# Antibody variants against a Nocardia DUF5655 protein

The target is a DUF5655 domain-containing protein from Nocardia: MDERAVERLFADRPDALRLFRAFVPRIVELGGIGAEVMKTQVSFGADRKFAWLWPLPVSRGTPPDVLMLTLVTRSRFTDPLIRSAEQNRPGTWTLQVRITDESVIEHVLDAGWLDAAYDFGLGS

The starting antibody Fv, numbered sequentially along each chain: VH: QVQLVQSGAEVKKPGASVKVSCKASGYTSDYDLYHWVRQAPGQGLEWMGRIFPLDGRTKYAPRLQDRVTMTRDTSTSTVYMELSSLRSEDTAVYYCARHDVLSYDNDEVWGQGTTVTVSS VL: DVVMTQSPLSLPVTLGQPASISCKSSQSLGSLEASRLLNWFQQRPGQSPRRLIYKISTLASGVPDRFSGSGSGTDFTLKISRVEAEDVGVYYCMQDEKTLITFGQGTRLEIK

Co-folded model of the target and the binder:
């Protein structure tokens, strides 16, 4: 059921879908995670949502085959892989990372960005 | 609709190992997550760990971490739990349970349970 | 180490009467709502367990609306508004936090 919704969301984007499938287990293993497949993205939450995976939108012609990650954290992070870091509210940061291959997934994990977002999701 | 069928009852001696299988049939998803939970006679439920079959990633209860191994065979839609260095207190019914991570609301299914008896 | 403590451990109830089961955690579960952290399971005699409630108060699919859950922080409650014969069994609370899943010791519900 929801697997078909994921396939529709990532239609014609086999690399983004592959990377999505590689990333889901890494998020779920944090514990207490709920996922919601939405029109343009998949959200992940504990007490509140803290991570989103989404296909980069079509700008013209063929859809780009790129997976995007959005994280919400209490701390700012600086890294070449962080495409944007915006403070939408006092004490919260929204990070966007382009996930181009599995090594970027590993970097997000090793740098502690996913753990920081999870702490935000738990209410910290 | 998913159904989980577990392997049959086992009788083991202390110090042996047991490997219990849990085969999924019917509709399955790449986003299925499997838990193993055991229940000693007259006792409550004890979570043993979980496995994500898509990549084989596991997490184990700290009390069992040194003795439990969970694996999968994606070609047969089967997950396994192996418990080593068995003791009499490992006598229990062993359950597998599955849910889809993307619809973690109500699509949880449990196997029928596998009785493991550890006696000298 | 989060310990989940249930009370009562044995709950005899008259058919059609309400029932209430308490679950207390040794630590606060989450700082807002315990979104996916607090669950309730039912195990009928001779059957595998099934999830009744997740996220403190959300009924699992196919669970009758006579079941309800509430609570926050360390104190959680499962209620059955009118007990029916098929409600006989053992009820477990369960927490699912970052490092560990743990169950309460169970509450055995019986019909008087």
């Amino acid at each position: 059921m929801d697997e078909r919704a994921v396939e529709r969301l990532f239609a014609d984007r086999p690399d983004a879908l592959r990377l999505f499938r590689a990333f889901v287990p890494r998020i779920v293993e944090l514990g207490g995670i709920g996922a919601e497949v939405m029109k343009t993205q998949v959200s992940f939450g504990a007490d509140r949502k803290f991570a989103w995976l989404w296909p980069l939108p079509v700008s013209r012609g063929t859809p780009p085959d790129v997976l995007m990650l959005t994280l919400v954290t209490r701390s700012r992070f600086t890294d070449p892989l962080i495409r944007s870091a915006e403070q939408n509210r006092p004490g919260t940061w929204t990070l966007q990372v382009r996930i181009t291959d599995e090594s970027v997934i590993e970097h997000v994990l090793d740098a502690g960005w996913l753990d920081a977002a999870y702490d935000f999701g738990l209410g910290s | 609709q998913v159904q989980l069928v577990q392997s049959g009852a086992e009788v083991k001696k202390p110090g042996a190992s047991v490997k219990v299988s849990c085969k999924a049939s019917g509709y399955t998803s790449d986003y299925d997550l499997y838990h193993w939970v055991r229940q000693a006679p007259g006792q409550g439920l004890e979570w043993m760990g979980r496995i994500f079959p898509l990549d084989g990633r596991t997490k184990y209860a700290p009390r069992l971490q040194d003795r439990v191994t969970m694996t999968r065979d994606t070609s047969t839609s089967t997950v396994y739990m192996e418990l080593s260095s068995l003791r009499s207190e490992d006598t229990a019914v062993y359950y597998c349970a599955r849910h889809d991570v993307l619809s973690y609301d109500n699509d949880e299914v449990w196997g029928q349970g596998t009785t493991v008896t550890v006696s000298s | 180490d989060v310990v989940m403590t249930q009370s009562p451990l044995s709950l005899p109830v008259t058919l059609g009467q309400p029932a209430s089961i308490s679950c207390k955690s040794s630590q606060s579960l989450g700082s807002l709502e315990a979104s996916r952290l607090l669950n309730w399971f039912q195990q009928r005699p001779g059957q595998s367990p099934r999830r009744l409630i997740y996220k403190i108060s959300t009924l699992a699919s196919g669970v009758p609306d006579r079941f309800s859950g509430s609570g926050s922080g360390t104190d959680f409650t499962l209620k059955i508004s009118r007990v029916e014969a098929e409600d006989v069994g053992v009820y477990y609370c369960m927490q699912d936090e970052k490092t560990l899943i743990t169950f309460g010791q169970g509450t055995r519900l019986e019909i008087k």

All structures and binding effects here are computed predictions that only experiments could confirm.

## CDR-H3 and CDR-L3

What happens when heavy-chain S103A removes a hydroxyl from CDR-H3? The variant ranks lower than the starting design. Neither can be placed reliably on the target, so contacts offer no explanation. The starting design remains the parent, the running best on which each round builds.

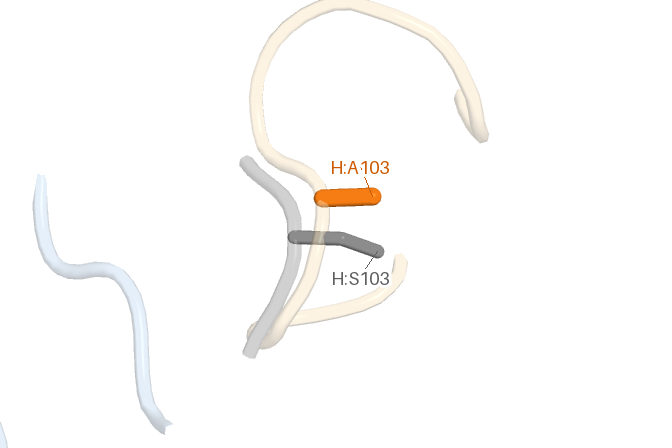
Heavy-chain S103A is shown with the old binder laid onto the new pose, the old side chain gray and the new one orange; target residues, blue in close-ups, are too distant to appear. Dashes in these pictures mark polar contacts in a single prediction; only those that persist from model to model count as bonds in the text.

Does it matter which positive residue sits in CDR-L3, as in light-chain K98R? The arginine version is predicted to bind better and becomes the parent. The antibody now takes a defined position, with a hydrogen bond between the backbones of light-chain Arg98 and target Leu30. Lysine has the same backbone, so that bond alone cannot explain the preference. Arginine's longer reach and broad, hydrogen-bonding tip may help settle the loop.

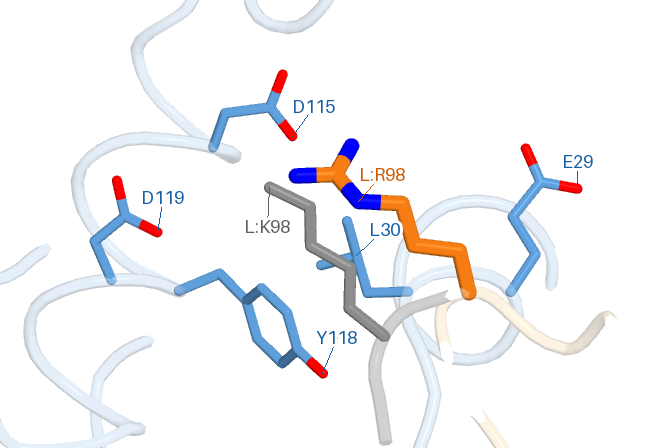
Light-chain K98R is shown with target Glu29, Leu30, Asp115, Tyr118 and Asp119.

## CDR-H1, CDR-H2 and the light-chain loops

What follows from pairing heavy-chain Y31N with light-chain R36L? The modelled interface deteriorates sharply, and the pair is dropped. In the parent, heavy-chain Tyr31 rests against target Glu3 and Phe20, while light-chain Arg36 lies against target Gly32 and Ala46 and hydrogen-bonds to their backbones. The variant has no dependable placement. Asparagine lacks the broad ring and leucine's side chain cannot donate hydrogen bonds, so either replacement could be responsible.

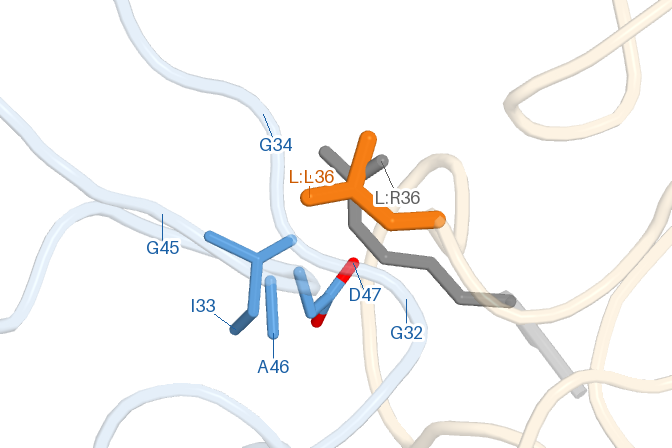
Light-chain R36L is shown beside target Gly32, Ile33, Gly34, Ala46 and Asp47.

How does heavy-chain Y31R fare on its own? By the model, it is far less likely to bind, so tyrosine stays. The ring's contacts with target Glu3 and Phe20 give way to an uncertain binding position. Arginine might seem a natural partner for a glutamate, but the result suggests that aromatic packing matters more here than an opposite charge.

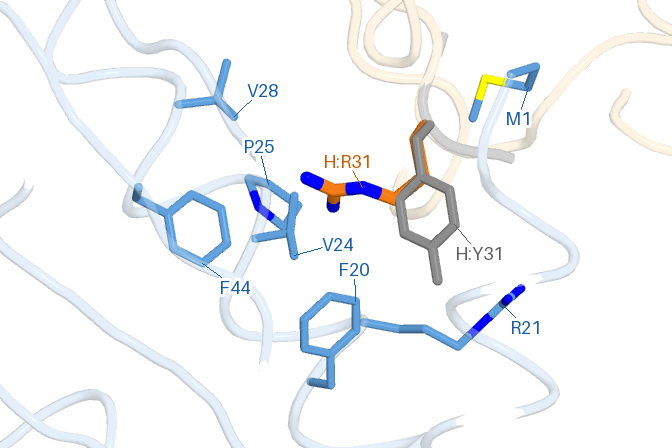
Heavy-chain Y31R, laid onto the parent's pose, appears with target Phe20, Arg21, Val24 and their neighbours.

And if heavy-chain D55I/R57W exchanges two charges in CDR-H2 for hydrophobic groups? This variant ranks far lower and is set aside. The parent's heavy-chain Asp55 touches target Pro25, and its Arg57 lies against target Arg26 despite their like charges. After the replacements, no reliable arrangement emerges. Any relief from repulsion is apparently outweighed, perhaps by added bulk or lost polar interactions, though the two replacements cannot be judged separately.

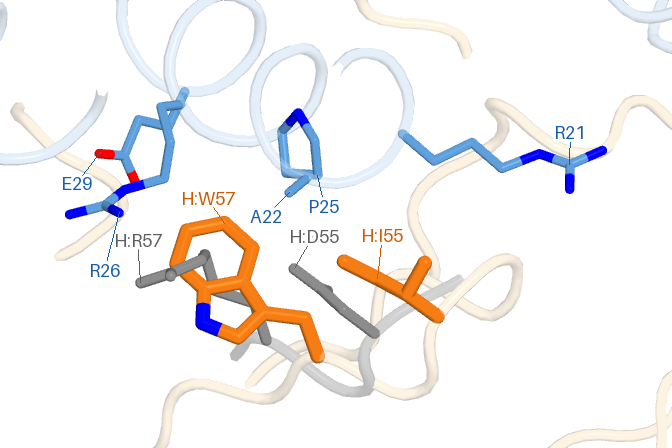
Heavy-chain D55I/R57W is shown with target Arg21, Ala22, Pro25, Arg26 and Glu29.

What about heavy-chain Y31G together with light-chain R98K? Predicted binding is much worse, and the parent stands. With no trustworthy placement, neither the tyrosine's packing against target Glu3 and Phe20 nor the backbone bond to target Leu30 has a clear successor. Lysine has already ranked below arginine at this light-chain position, and deleting the heavy-chain ring plausibly adds to the cost.

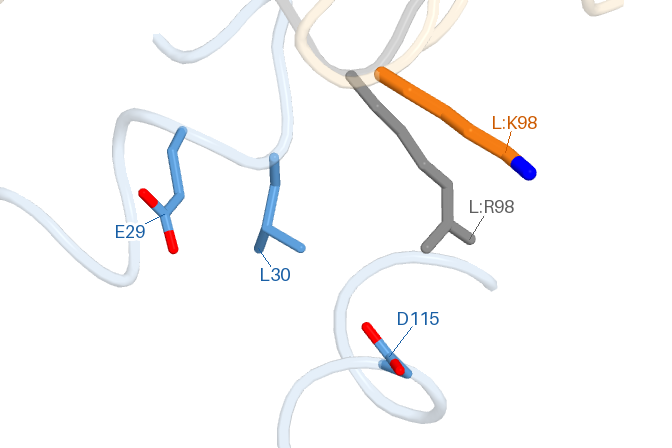
Light-chain R98K, laid onto the parent's pose, appears with target Glu29, Leu30 and Asp115.

## CDR-H3, CDR-L1 and CDR-L3

Suppose heavy-chain D100N/Y104S takes a charge and a ring out of CDR-H3: what then? The modelled interface improves greatly, and both replacements enter the parent. Heavy-chain Asp100 and Tyr104 only graze target Met1 and Ile33, respectively, and their successors make no persistent contact. Elsewhere, light-chain Ser35 gains a hydrogen bond to target Asp47. The benefit may be indirect, through the way the antibody sits, but the local contacts neither explain it nor single out one replacement.

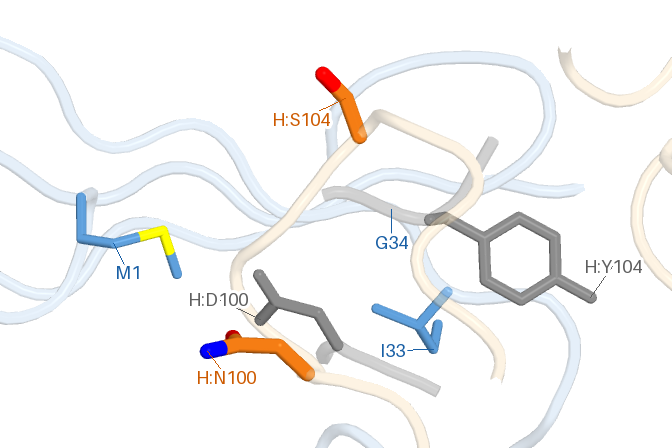
Heavy-chain D100N/Y104S is shown with target Met1, Ile33 and Gly34.

How does the light chain take two new rings, in S35H/R98Y? The pair is expected to hurt binding badly and is not kept. Light-chain Ser35 hydrogen-bonds to target Asp47, whereas histidine merely leans on it. In this parent, light-chain Arg98 bonds to the backbone of target Leu30, rests on Tyr118 and forms salt bridges with Asp115 and Asp119. Tyrosine offers only packing, against target Tyr118 and Leu122. Lost polar contacts at either site could account for the fall.

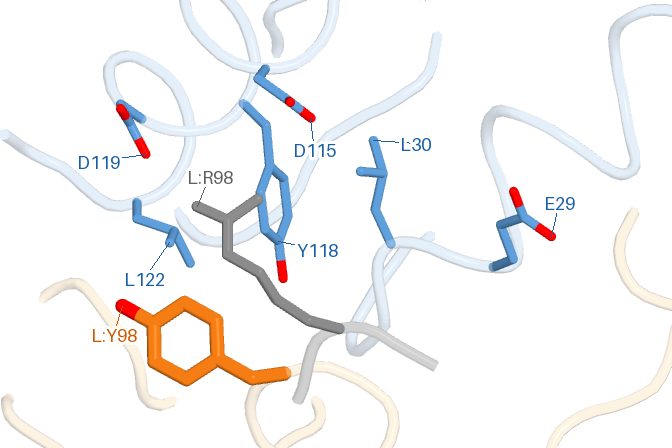
Light-chain R98Y is shown among target Leu30, Asp115, Tyr118, Asp119 and Leu122.

What does light-chain S31G do in CDR-L1? It ranks about level with the parent, which keeps its serine. That residue just brushes target Leu122 and Ser124, while glycine makes a backbone-to-backbone hydrogen bond with Leu122. An extra bond need not bring a net gain, and here greater loop flexibility may offset it.

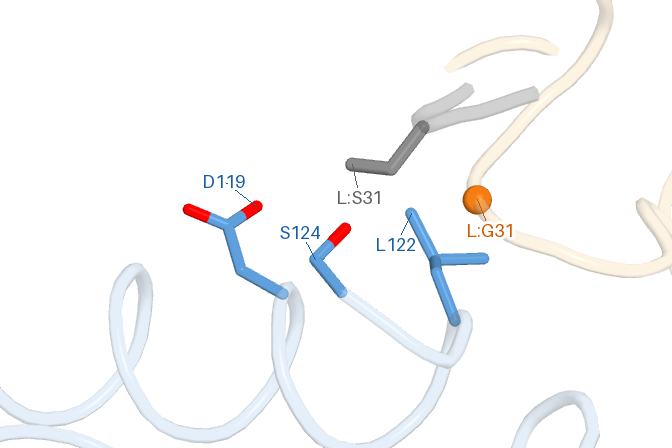
Light-chain S31G is shown near target Asp119, Leu122 and Ser124.

## CDR-H1 and the other loops

Where does heavy-chain S29W land when combined with light-chain R98T? It ranks far below the parent, and neither replacement is retained. Heavy-chain Ser29 hydrogen-bonds to target Glu3, and light-chain Arg98 engages target Leu30, Asp115, Tyr118 and Asp119, but the variant cannot be positioned with confidence. Tryptophan may crowd a small polar site, and threonine cannot supply salt bridges. This round does not separate the two effects.

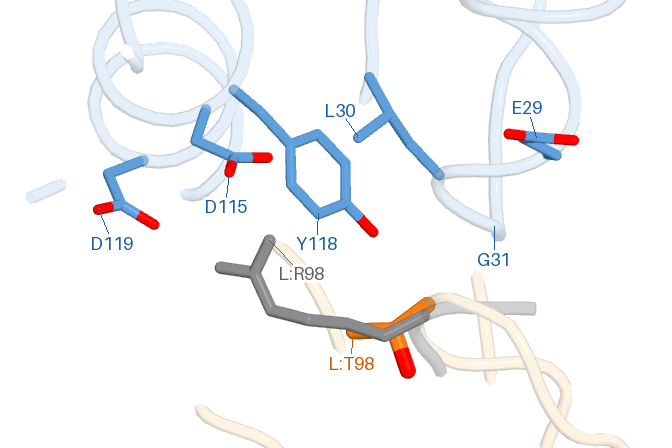
Light-chain R98T, laid onto the parent's pose, appears with target Leu30, Asp115, Tyr118 and Asp119.

What if one chain loses a tyrosine and the other gains one, through heavy-chain Y27N and light-chain A34Y? Predicted binding is essentially unchanged, so the parent stays. Heavy-chain Tyr27 skims target Met1 and Glu3, and asparagine still skims Met1. Light-chain position 34 hardly reaches target Asp47 with either side chain. The hydrogen bond from light-chain Ser35 to Asp47 disappears without evident cost, suggesting that it is dispensable.

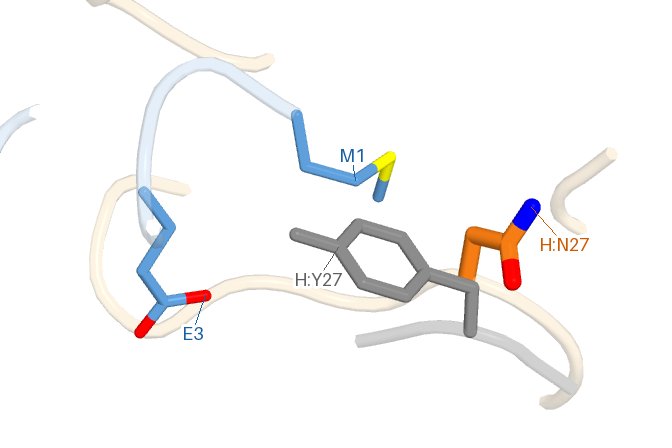
Heavy-chain Y27N is shown with target Met1 and Glu3.

How does CDR-H3 respond to heavy-chain L102N, a polar replacement of similar size? The model makes binding far less likely, and leucine is kept. Heavy-chain Leu102 has only glancing contacts with target Asp2, Val6, Ala35 and Val37, yet the asparagine variant finds no dependable position. That patch is mostly nonpolar, so an amide may lose water there without finding hydrogen-bond partners.

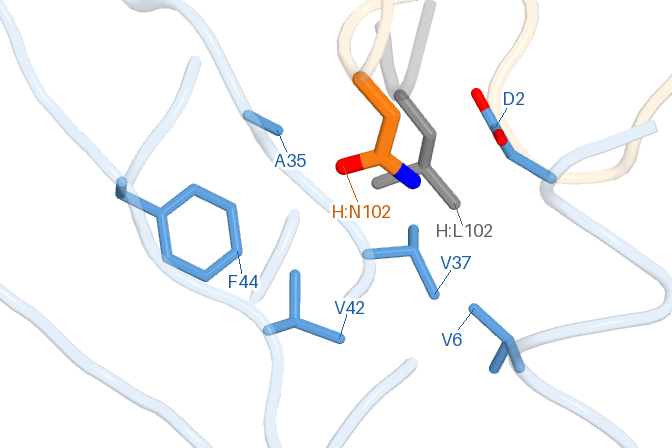
Heavy-chain L102N, laid onto the parent's pose, appears with target Asp2, Val6, Ala35, Val37, Val42 and Phe44.

What comes of heavy-chain Y31S, which keeps a hydroxyl on a smaller side chain? It is predicted to bind much worse and is discarded. Heavy-chain Tyr31 now nestles against target Glu3, Phe20 and Arg21, while serine leaves the complex ill defined. With both long arginine and small serine ranking far lower as single replacements, the ring is the likeliest requirement. The paired rounds with asparagine and glycine fit that reading.

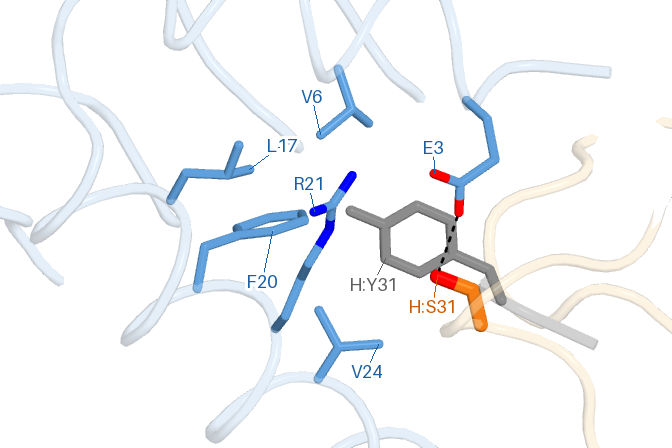
Heavy-chain Y31S is shown with target Glu3, Val6, Leu17, Phe20, Arg21 and Val24.

## CDR-L3

What happens on either side of light-chain Arg98 with E97L/T99G? The pair is expected to help binding greatly, and it joins the parent. Light-chain Glu97 scarcely meets target Leu30, whereas Leu97 settles against target Leu122, a natural hydrophobic partner. Light-chain Thr99 rests on target Glu29, whereas Gly99 bonds backbone to backbone with Leu30, perhaps because glycine permits a closer approach. Either or both could drive the gain.

Other loops adjust too. Light-chain Ser31 gains a backbone hydrogen bond to target Asp47, and light-chain Ser35 trades its hydrogen bond with that residue for packing. Light-chain Arg36 exchanges packing against target Ala46 for a bond between their backbones, while heavy-chain Phe52 loses contact with target Val24.

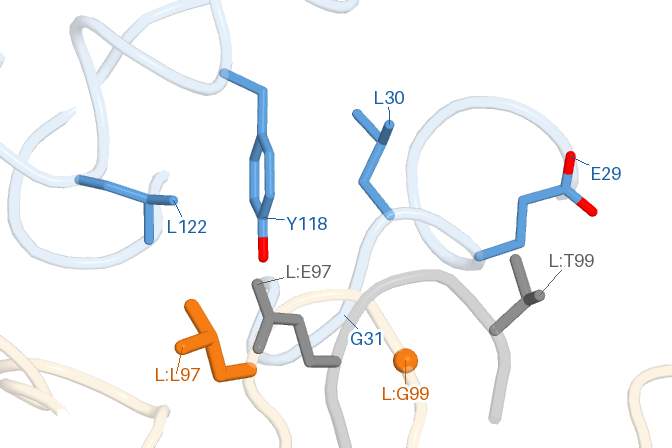
Light-chain E97L/T99G is shown with target Glu29, Leu30, Gly31, Tyr118 and Leu122.

Between these new neighbours, how does light-chain R98V fare? The modelled interface deteriorates, so arginine remains. Valine preserves the backbone bond to target Leu30 but loses the salt bridge to Asp119 and both the packing and the hydrogen bond with Tyr118. Light-chain Ser35, Arg36 and Leu37 also lose contacts with target Asp47, Ala46 and Gly32, respectively, although heavy-chain Asp30 gains packing against target Arg21. Arginine's side chain therefore seems to contribute beyond what the backbone provides.

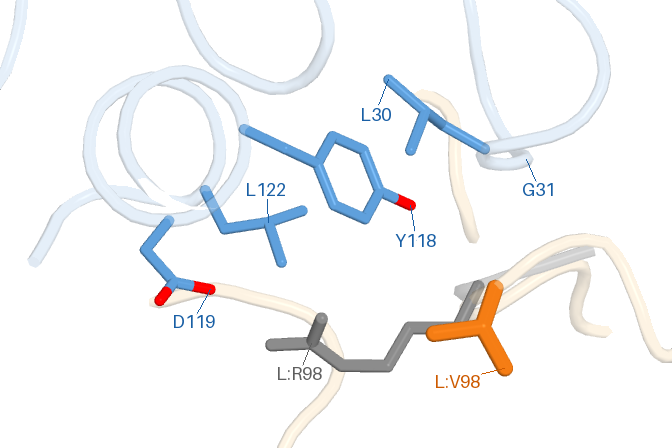
Light-chain R98V is shown with target Leu30, Gly31, Tyr118, Asp119 and Leu122.

## The whole interface

The best design overall carries heavy-chain D100N/Y104S and light-chain E97L/K98R/T99G. It ranks far above the start and has a confidently predicted interface.

Its sequence: VH: QVQLVQSGAEVKKPGASVKVSCKASGYTSDYDLYHWVRQAPGQGLEWMGRIFPLDGRTKYAPRLQDRVTMTRDTSTSTVYMELSSLRSEDTAVYYCARHNVLSSDNDEVWGQGTTVTVSS VL: DVVMTQSPLSLPVTLGQPASISCKSSQSLGSLEASRLLNWFQQRPGQSPRRLIYKISTLASGVPDRFSGSGSGTDFTLKISRVEAEDVGVYYCMQDLRGLITFGQGTRLEIK

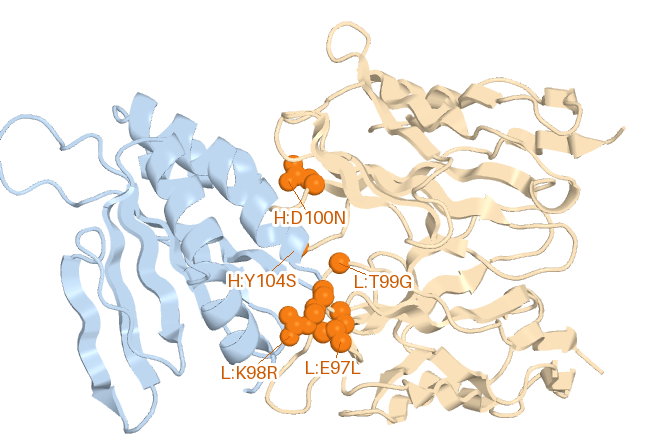
The final complex is shown with the target pale blue, the binder pale orange and the side chains that differ from the start as orange spheres.

So what does this target want from a binder? On the heavy chain, the predictions favor an aromatic Tyr31 against target Glu3, Phe20, Arg21 and Val24, and a nonpolar Leu102, which also meets Phe20 in the final model. Polar contacts surround them: heavy-chain Ser29 with target Glu3, heavy-chain Asp30 with target Arg21, and heavy-chain Arg50 and Arg57 with target Glu29, though none is tested alone. Neutral Asn100 and small Ser104 are favored as a pair in CDR-H3.

On the light chain, they favor Arg98 reaching target Tyr118 and Asp119, flanked by the combination of hydrophobic Leu97 and tiny Gly99. Backbone hydrogen bonds tie CDR-L3 to target Leu30 and Gly32, and CDR-L1 to target Ala46 and Asp47.

The predictions argue against removing the ring of heavy-chain Tyr31, making heavy-chain Leu102 polar, turning heavy-chain Asp55 and Arg57 hydrophobic together, or replacing light-chain Arg98, even with lysine.